# Nanobody substitutions against a Chryseobacterium elongation factor domain

The target was the translation elongation factor EFTu/EF1A C-terminal domain-containing protein from Chryseobacterium.

Target sequence: MEKHLLHFKAQINYFSTERGGLITPVSTGYRSEIKFPFELNSYIAIQNFADTDLIFPGDLASVNITLMNAEPFLEKLYKGMDFQLSDNSGIIADGIVTEVYKG

Starting nanobody, numbered sequentially along its chain: EVQLVESGGGLVQPGRSLTLSCAASGFIDDSDLLGWYRQAPGKQRELVALIIFGRTMYADSVKGRFTISRDNAKNSIYLQMNSLRPEDTALYYCAKLLFDDYGRYDEDAAYWGQGTQVTVSS

Modelled complex:
Amino acid sequence: MEKHLLHFKAQINYFSTERGGLITPVSTGYRSEIKFPFELNSYIAIQNFADTDLIFPGDLASVNITLMNAEPFLEKLYKGMDFQLSDNSGIIADGIVTEVYKG
Amino acid sequence: EVQLVESGGGLVQPGRSLTLSCAASGFIDDSDLLGWYRQAPGKQRELVALIIFGRTMYADSVKGRFTISRDNAKNSIYLQMNSLRPEDTALYYCAKLLFDDYGRYDEDAAYWGQGTQVTVSS
């Protein structure tokens, strides 16, 4: 995977199964929907786990994110920006941008 | 490729304990996502427990009663089942799960054993 494809780094709190979050562990490269506050469009976030190959339900992790088909939105990213991740079961995580990578 | 063979099932009274074993004939290591599933008559197969890199997770219905463990020297995983209830009656399967291209497990791509029956009845 090419590094110039990473758009930002975030601290992500993956919700436990009991809280309606992940059902099973997910591997690096995990894809979910991402929504940012006040943004009309949602995107697909490819989650590259910085320090591990796997994330378990309930984990807090530093994650590198690639957004798919989000080129016009990338200039709006900033450190401290909140977001939510979701899949077919609903909202599975919340996060905060910790570093925005330059292209 | 791996083949999985479960053993240790049987008829037990409520409140008793049972240990299930799963022997693998192919190579497994700490990086493999291994687990136990169960299927009661007329029900869908459900996750019971998972283990990878020594980390574990459990279905709510068994949390605190069941323990999954791995013995790499014996190429095996185990399920210790304590305080058994009639609701635990099921065919128990050992599994090695594989992740799909989107980082989620894919039950259709998993390796499954043939199962071992656990019956909890007075």
């Amino acid at each position: 995977m090419e590094k110039h494809l990473l758009h930002f780094k975030a601290q992500i709190n993956y919700f436990s199964t009991e809280r309606g979050g992940l059902i099973t562990p997910v591997s690096t490269g995990y894809r979910s929907e991402i929504k940012f506050p006040f943004e009309l469009n949602s995107y697909i976030a490819i989650q590259n786990f910085a320090d591990t190959d796997l994330i378990f339900p309930g984990d807090l992790a530093s994650v590198n994110i690639t957004l798919m088909n989000a080129e016009p939105f990338l200039e709006k990213l900033y450190k401290g920006m909140d977001f939510q991740l979701s899949d077919n079961s609903g909202i599975i995580a919340d996060g905060i941008v910790t570093e925005v990578y330059k292209g | 490729e791996v083949q999985l063979v479960e053993s240790g099932g049987g008829l037990v009274q409520p409140g008793r304990s049972l240990t299930l074993s799963c022997a693998a004939s192919g190579f497994i290591d700490d990086s493999d996502l291994l687990g136990w599933y169960r299927q009661a008559p007329g029900k869908q197969r459900e996750l019971v427990a998972l283990i990878i890199f020594g980390r574990t997770m459990y279905a709510d219905s068994v949390k605190g009663r069941f323990t999954i463990s791995r013995d790499n020297a014996k190429n095996s995983i185990y399920l210790q089942m304590n305080s058994l209830r009639p609701e635990d009656t099921a065919l128990y399967y050992c599994a090695k799960l594989l992740f799909d291209d989107y980082g989620r497990y894919d039950e259709d791509a998993a390796y499954w054993g043939q199962g071992t029956q656990v019956t909890v009845s007075s």

All the structures and outcomes here were predicted by computation, and none was measured.

## The CDR2 and CDR3 contacts

The first step, Leu50Phe/Tyr105His in the binder, ranked worse than the starting design. Leu50 in CDR2 and Tyr105 in CDR3 had both rested against the target's Thr24. The variant could not be placed reliably on the target, and neither substitution could be blamed alone. The start remained the running best.

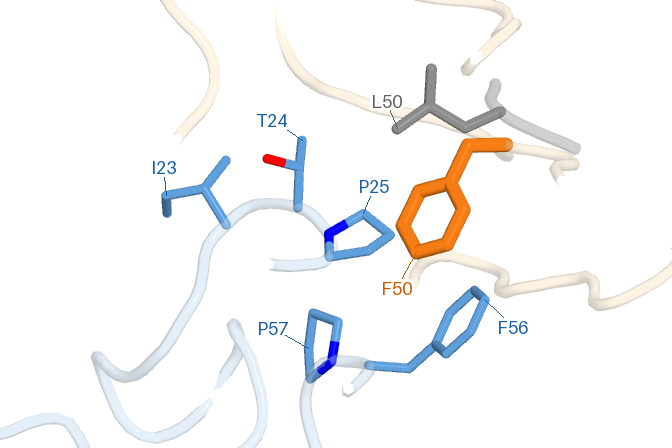
Leu50Phe near target Thr24, Pro25 and Phe56, with the old side chain gray, the new one orange and target residues blue. Only one of the repeated predictions is pictured each time, with dashes for its possible hydrogen bonds; a bond that most other predictions lack is treated as absent in the text.

Arg55Phe, in CDR2, also ranked worse. The arginine had lain against the target's Phe56 and formed a salt bridge with its Asp59. Phenylalanine offered a rigid, uncharged ring in place of a flexible, charged chain, but without a dependable model of the complex, the effects of shape and charge could not be separated.

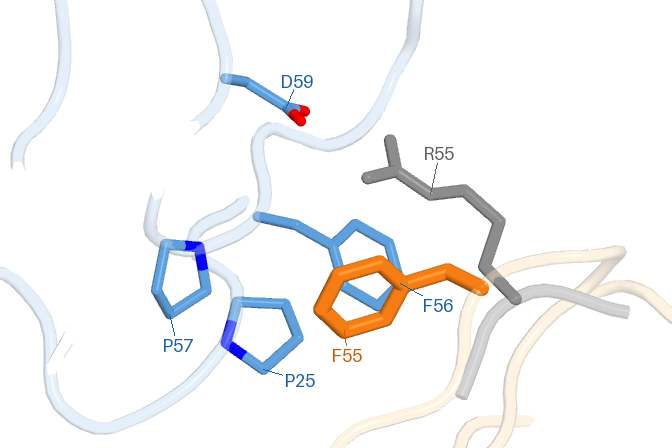
Arg55Phe, laid onto the earlier design's pose, near target Phe56 and Asp59.

Next came Arg55Lys/Tyr105Trp, which ranked worse too. Lysine kept the positive charge that had faced target Asp59, while tryptophan enlarged the ring that had met target Thr24. The binder's placement was uncertain, so the lesson was only that conserving charge and aromatic character had not been enough.

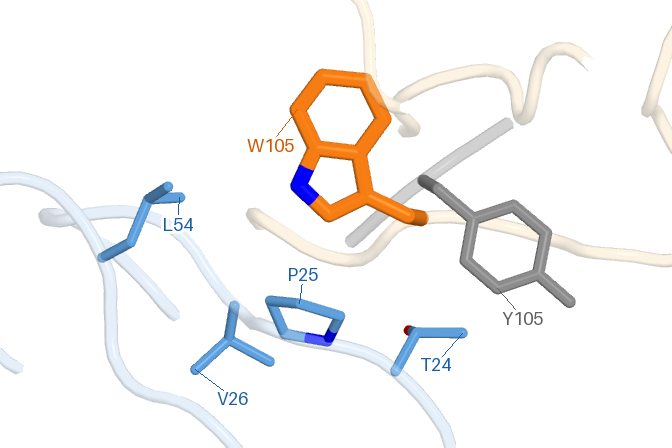
Tyr105Trp near target Thr24, Pro25 and Val26.

With Arg104Pro, in CDR3, the design ranked worse. The arginine had leaned on target Tyr30 and paired with target Asp87. Proline removed the charge and the backbone amide hydrogen, and may have constrained the loop badly, though no trustworthy arrangement emerged to confirm that.

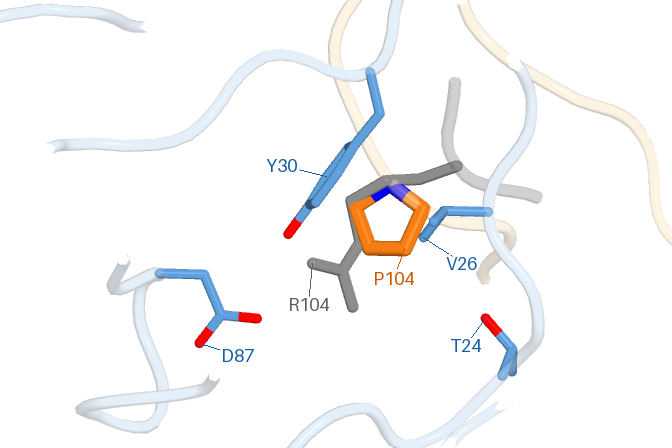
Arg104Pro near target Tyr30 and Asp87.

Thr56Trp/Tyr102Asn ranked better, and both substitutions entered the running best. The binder's Thr56 had made no consistent contact, whereas tryptophan just grazed target Phe56. At binder position 102, asparagine gave up the tyrosine's packing against target Arg31 but kept the hydrogen bond between their backbones, which needed no ring. Either substitution could have supplied the gain.

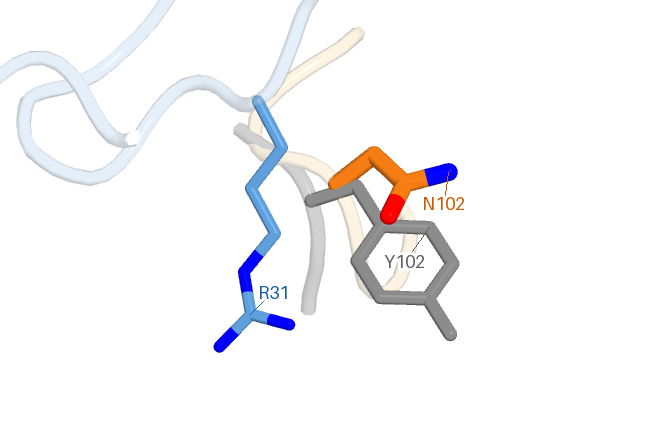
Tyr102Asn beside target Arg31.

On that background, Gly103Asn/Tyr105Arg ranked worse. The binder's Gly103 had shared a backbone hydrogen bond with target Ser27, and its Tyr105 had met target Thr24. The pair added a side chain at one site and a charge at the other, and the modelled complex was too uncertain to show what either did.

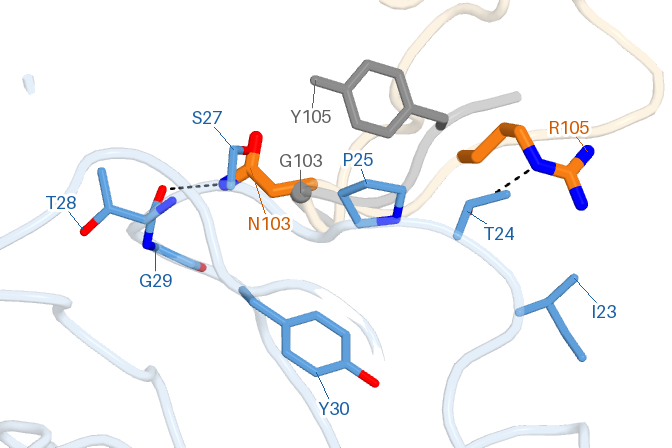
Gly103Asn/Tyr105Arg near target Thr24, Ser27 and Tyr30.

## Around the target's Leu54 and Arg31

Ile52Trp, in CDR2, ranked far better and became the running best. Isoleucine had touched target Leu54 and Phe56, and tryptophan kept those contacts while reaching target Asp53. Elsewhere, binder Leu33 gained contact with target Leu54, binder Leu50 met target Pro25, and binder Arg104 formed a hydrogen bond to the backbone of target Arg31. The broad indole ring probably covered this hydrophobic patch more fully and helped the surrounding interface settle.

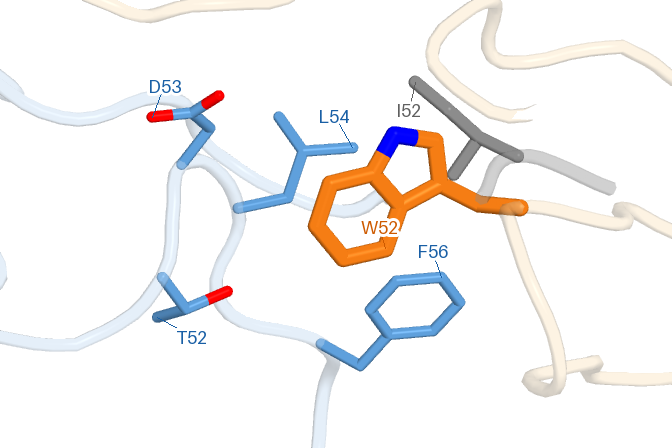
Ile52Trp with target Asp53, Leu54 and Phe56.

Asn102Phe left the rank about the same and was not kept. By now the asparagine both packed against target Arg31 and held the backbone hydrogen bond, and phenylalanine did likewise. This suggested that the main chain mattered more here than the side chain.

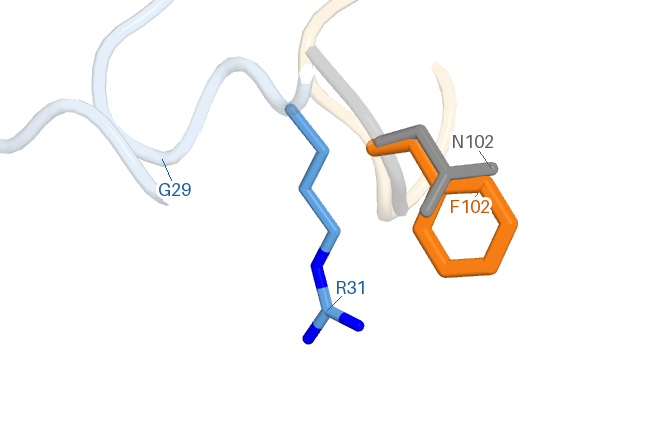
Asn102Phe near target Gly29 and Arg31.

One position earlier, Asp101Tyr ranked about level with the running best. Aspartate had only brushed target Gly29 and Arg31, while tyrosine lay against Arg31 and hydrogen-bonded to it. The contacts did not explain why this closer fit brought no benefit, and the aspartate stayed.

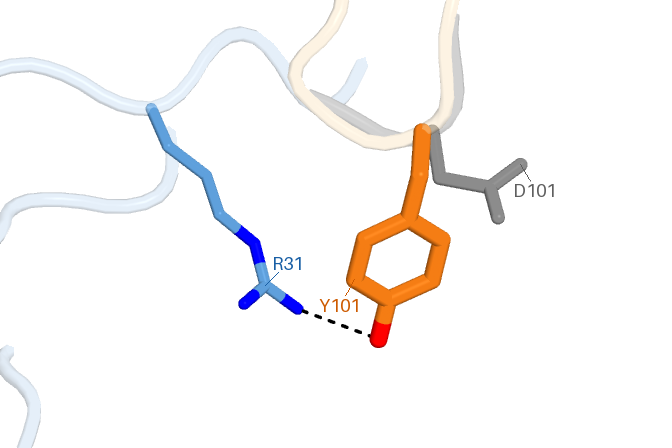
Asp101Tyr beside target Arg31.

Arg104Ser also made little difference to the rank and was set aside. In the running best, the arginine no longer showed its salt bridge to target Asp87, but it rested on target Tyr30 and bonded to the backbone of target Arg31. Serine lost that bond and only skimmed Tyr30, so these interactions appeared dispensable. In hindsight, the trouble with proline may have lain in the backbone.

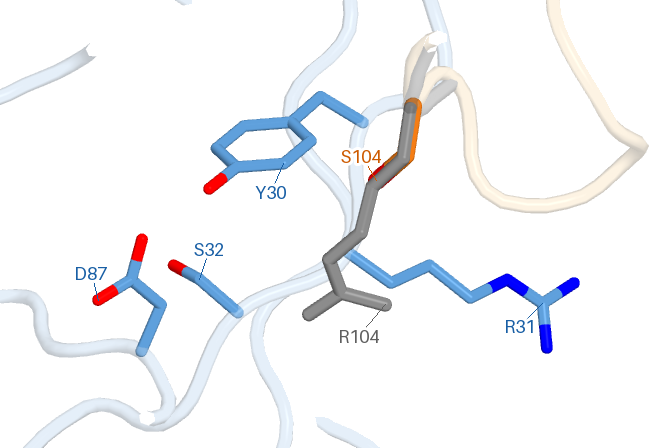
Arg104Ser near target Tyr30, Arg31 and Asp87.

Back in CDR2, Trp52Phe ranked worse. Phenylalanine still met target Leu54 and Phe56 but no longer reached target Asp53. An aromatic ring alone was apparently insufficient, and the larger surface of tryptophan seemed to count.

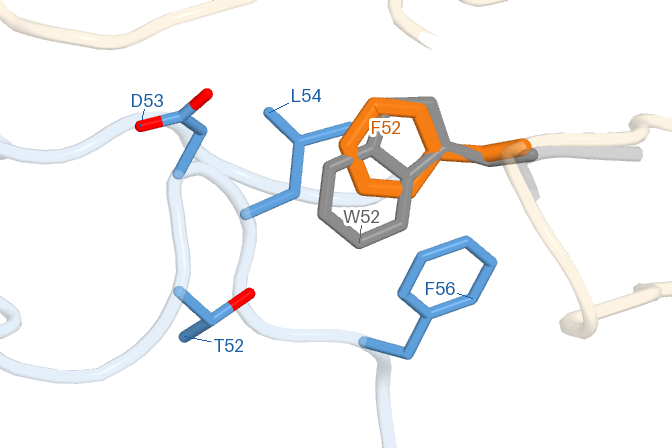
Trp52Phe with target Asp53, Leu54 and Phe56.

## The target's Thr24 to Ser27 loop and its surroundings

When Gly103Ser was tried, the design ranked worse. Serine kept the backbone hydrogen bond with target Ser27, added hydrogen bonds to that residue and to the backbone of target Thr28, and pressed against target Ser27, Gly29 and Tyr30. However, binder Phe99 lost contact with target Pro25, and binder Arg104 lost its bond to target Arg31. Even a small side chain seemed to shift CDR3, gaining local contacts at the expense of the wider fit.

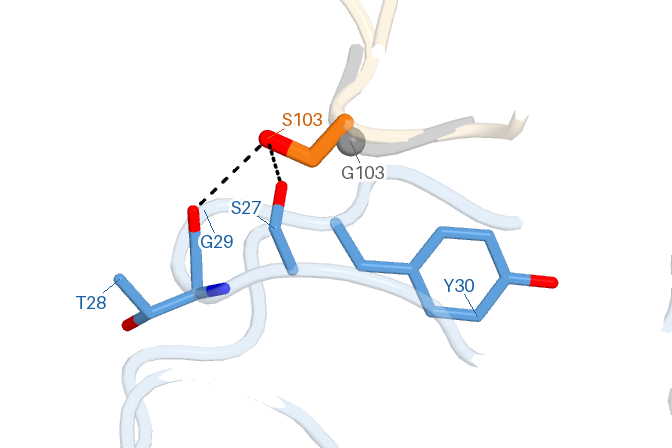
Gly103Ser with target Ser27, Thr28, Gly29 and Tyr30.

Arg55Gln/Tyr105His ranked about the same as the running best, which stayed in place. Glutamine remained against target Phe56 without the salt bridge to Asp59, and histidine made only glancing contact with target Thr24. The salt bridge therefore looked inessential on this background, although one substitution could have offset the other.

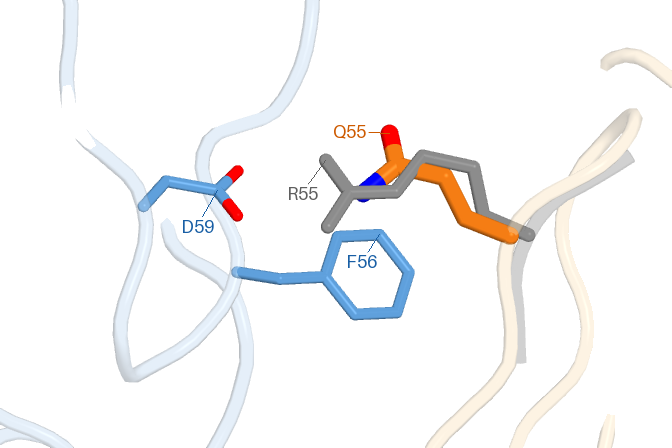
Arg55Gln near target Phe56 and Asp59.

Tyr105Phe ranked better and was carried into the running best. Removing the hydroxyl left a ring that touched target Thr24 more lightly than tyrosine had. A less polar side chain may have suited the site or the loop itself, but the contacts did not account for the improvement.

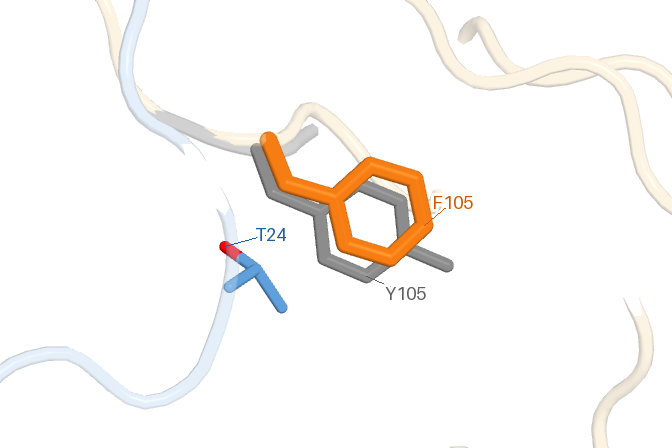
Tyr105Phe beside target Thr24.

The step to Leu33Tyr/Leu50Trp ranked far worse. The binder's Leu33, in CDR1, had touched target Pro25 and Leu54, and its Leu50 had also rested on Pro25. Tyrosine retained only Leu54, tryptophan lay against target Leu54 and Phe56, and binder Asn102 lost its packing with target Arg31. Both new rings thus missed the proline, suggesting that together they were too bulky for the space the leucines had filled.

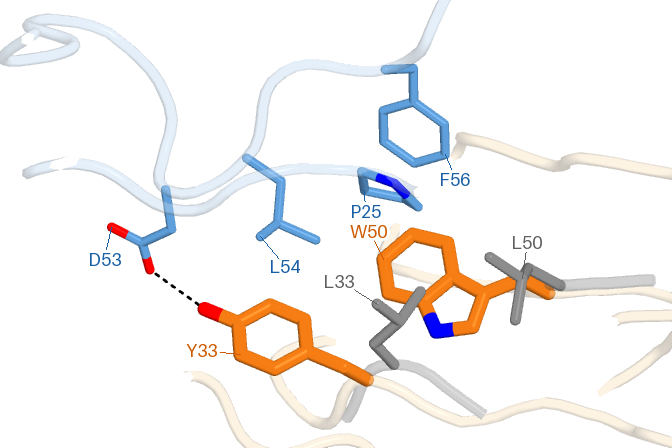
Leu33Tyr/Leu50Trp with target Pro25, Leu54 and Phe56.

Leu33Ile/Gly103Asn likewise ranked far worse. Isoleucine preserved the contacts with target Pro25 and Leu54. Asparagine behaved as serine had, adding contacts from target Ser27 to Tyr30, while binder Phe99 again lost target Pro25 and binder Arg104 lost its bond to target Arg31. The repeated pattern pointed toward the loss of glycine, though a cost from isoleucine could not be excluded.

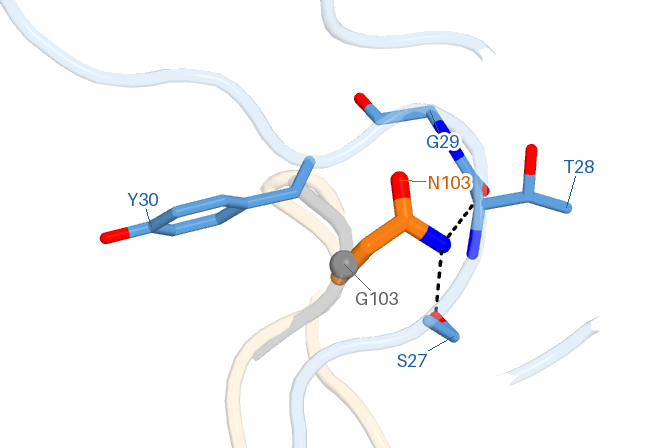
Gly103Asn with target Ser27, Thr28, Gly29 and Tyr30.

With Trp52Ile/Phe99Tyr, the design ranked far worse. Isoleucine touched target Leu54 and Phe56, as tryptophan did in this running best, but binder Leu33 lost its contact with Leu54. Tyrosine kept the phenylalanine's contacts with target Pro25, Val26, Ser27 and Leu54, and added a hydrogen bond to the Pro25 backbone. Earlier steps made the loss of tryptophan the likelier cause, but the tyrosine was never tested alone.

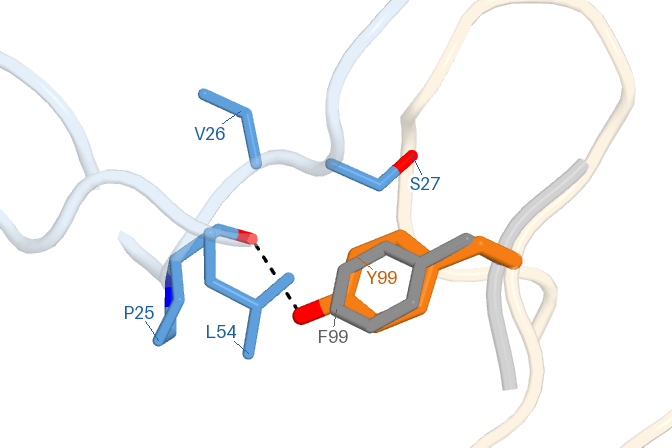
Phe99Tyr with target Pro25, Val26, Ser27 and Leu54.

## The interface as a whole

The best design overall carried Ile52Trp/Thr56Trp/Tyr102Asn/Tyr105Phe. It ranked far better than the start, and its interface was predicted with confidence.

Final sequence: EVQLVESGGGLVQPGRSLTLSCAASGFIDDSDLLGWYRQAPGKQRELVALIWFGRWMYADSVKGRFTISRDNAKNSIYLQMNSLRPEDTALYYCAKLLFDDNGRFDEDAAYWGQGTQVTVSS

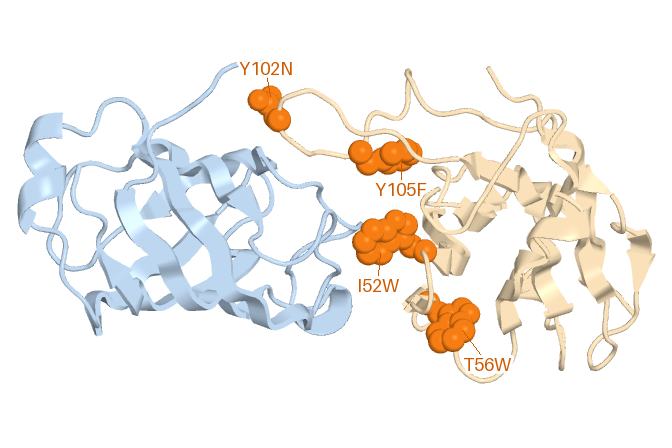
The whole final complex, with the target pale blue, the binder pale orange and the side chains that differ from the start as orange spheres.

The predictions favored a binder that covered the target's Pro25, Leu54 and Phe56 with well-fitted hydrophobic side chains. The clearest preference was for tryptophan at binder position 52, over both isoleucine and phenylalanine. Around it, the binder's Leu33, Leu50, Met57 and Phe99 completed the cover. In CDR3, the favored design held backbone hydrogen bonds from Asn102 to target Arg31 and from Gly103 to target Ser27, with phenylalanine preferred to tyrosine at 105.

Salt bridges joined binder Arg55 to target Asp59 and binder Lys63 to target Glu18, though the former seemed replaceable and the latter went untested. Binder positions 101, 102 and 104 tolerated quite different side chains. The changes to avoid in the binder, as predicted, were a smaller residue at 52, large rings at 33 and 50 together, proline at 104, and a side chain at 103, even one that added hydrogen bonds.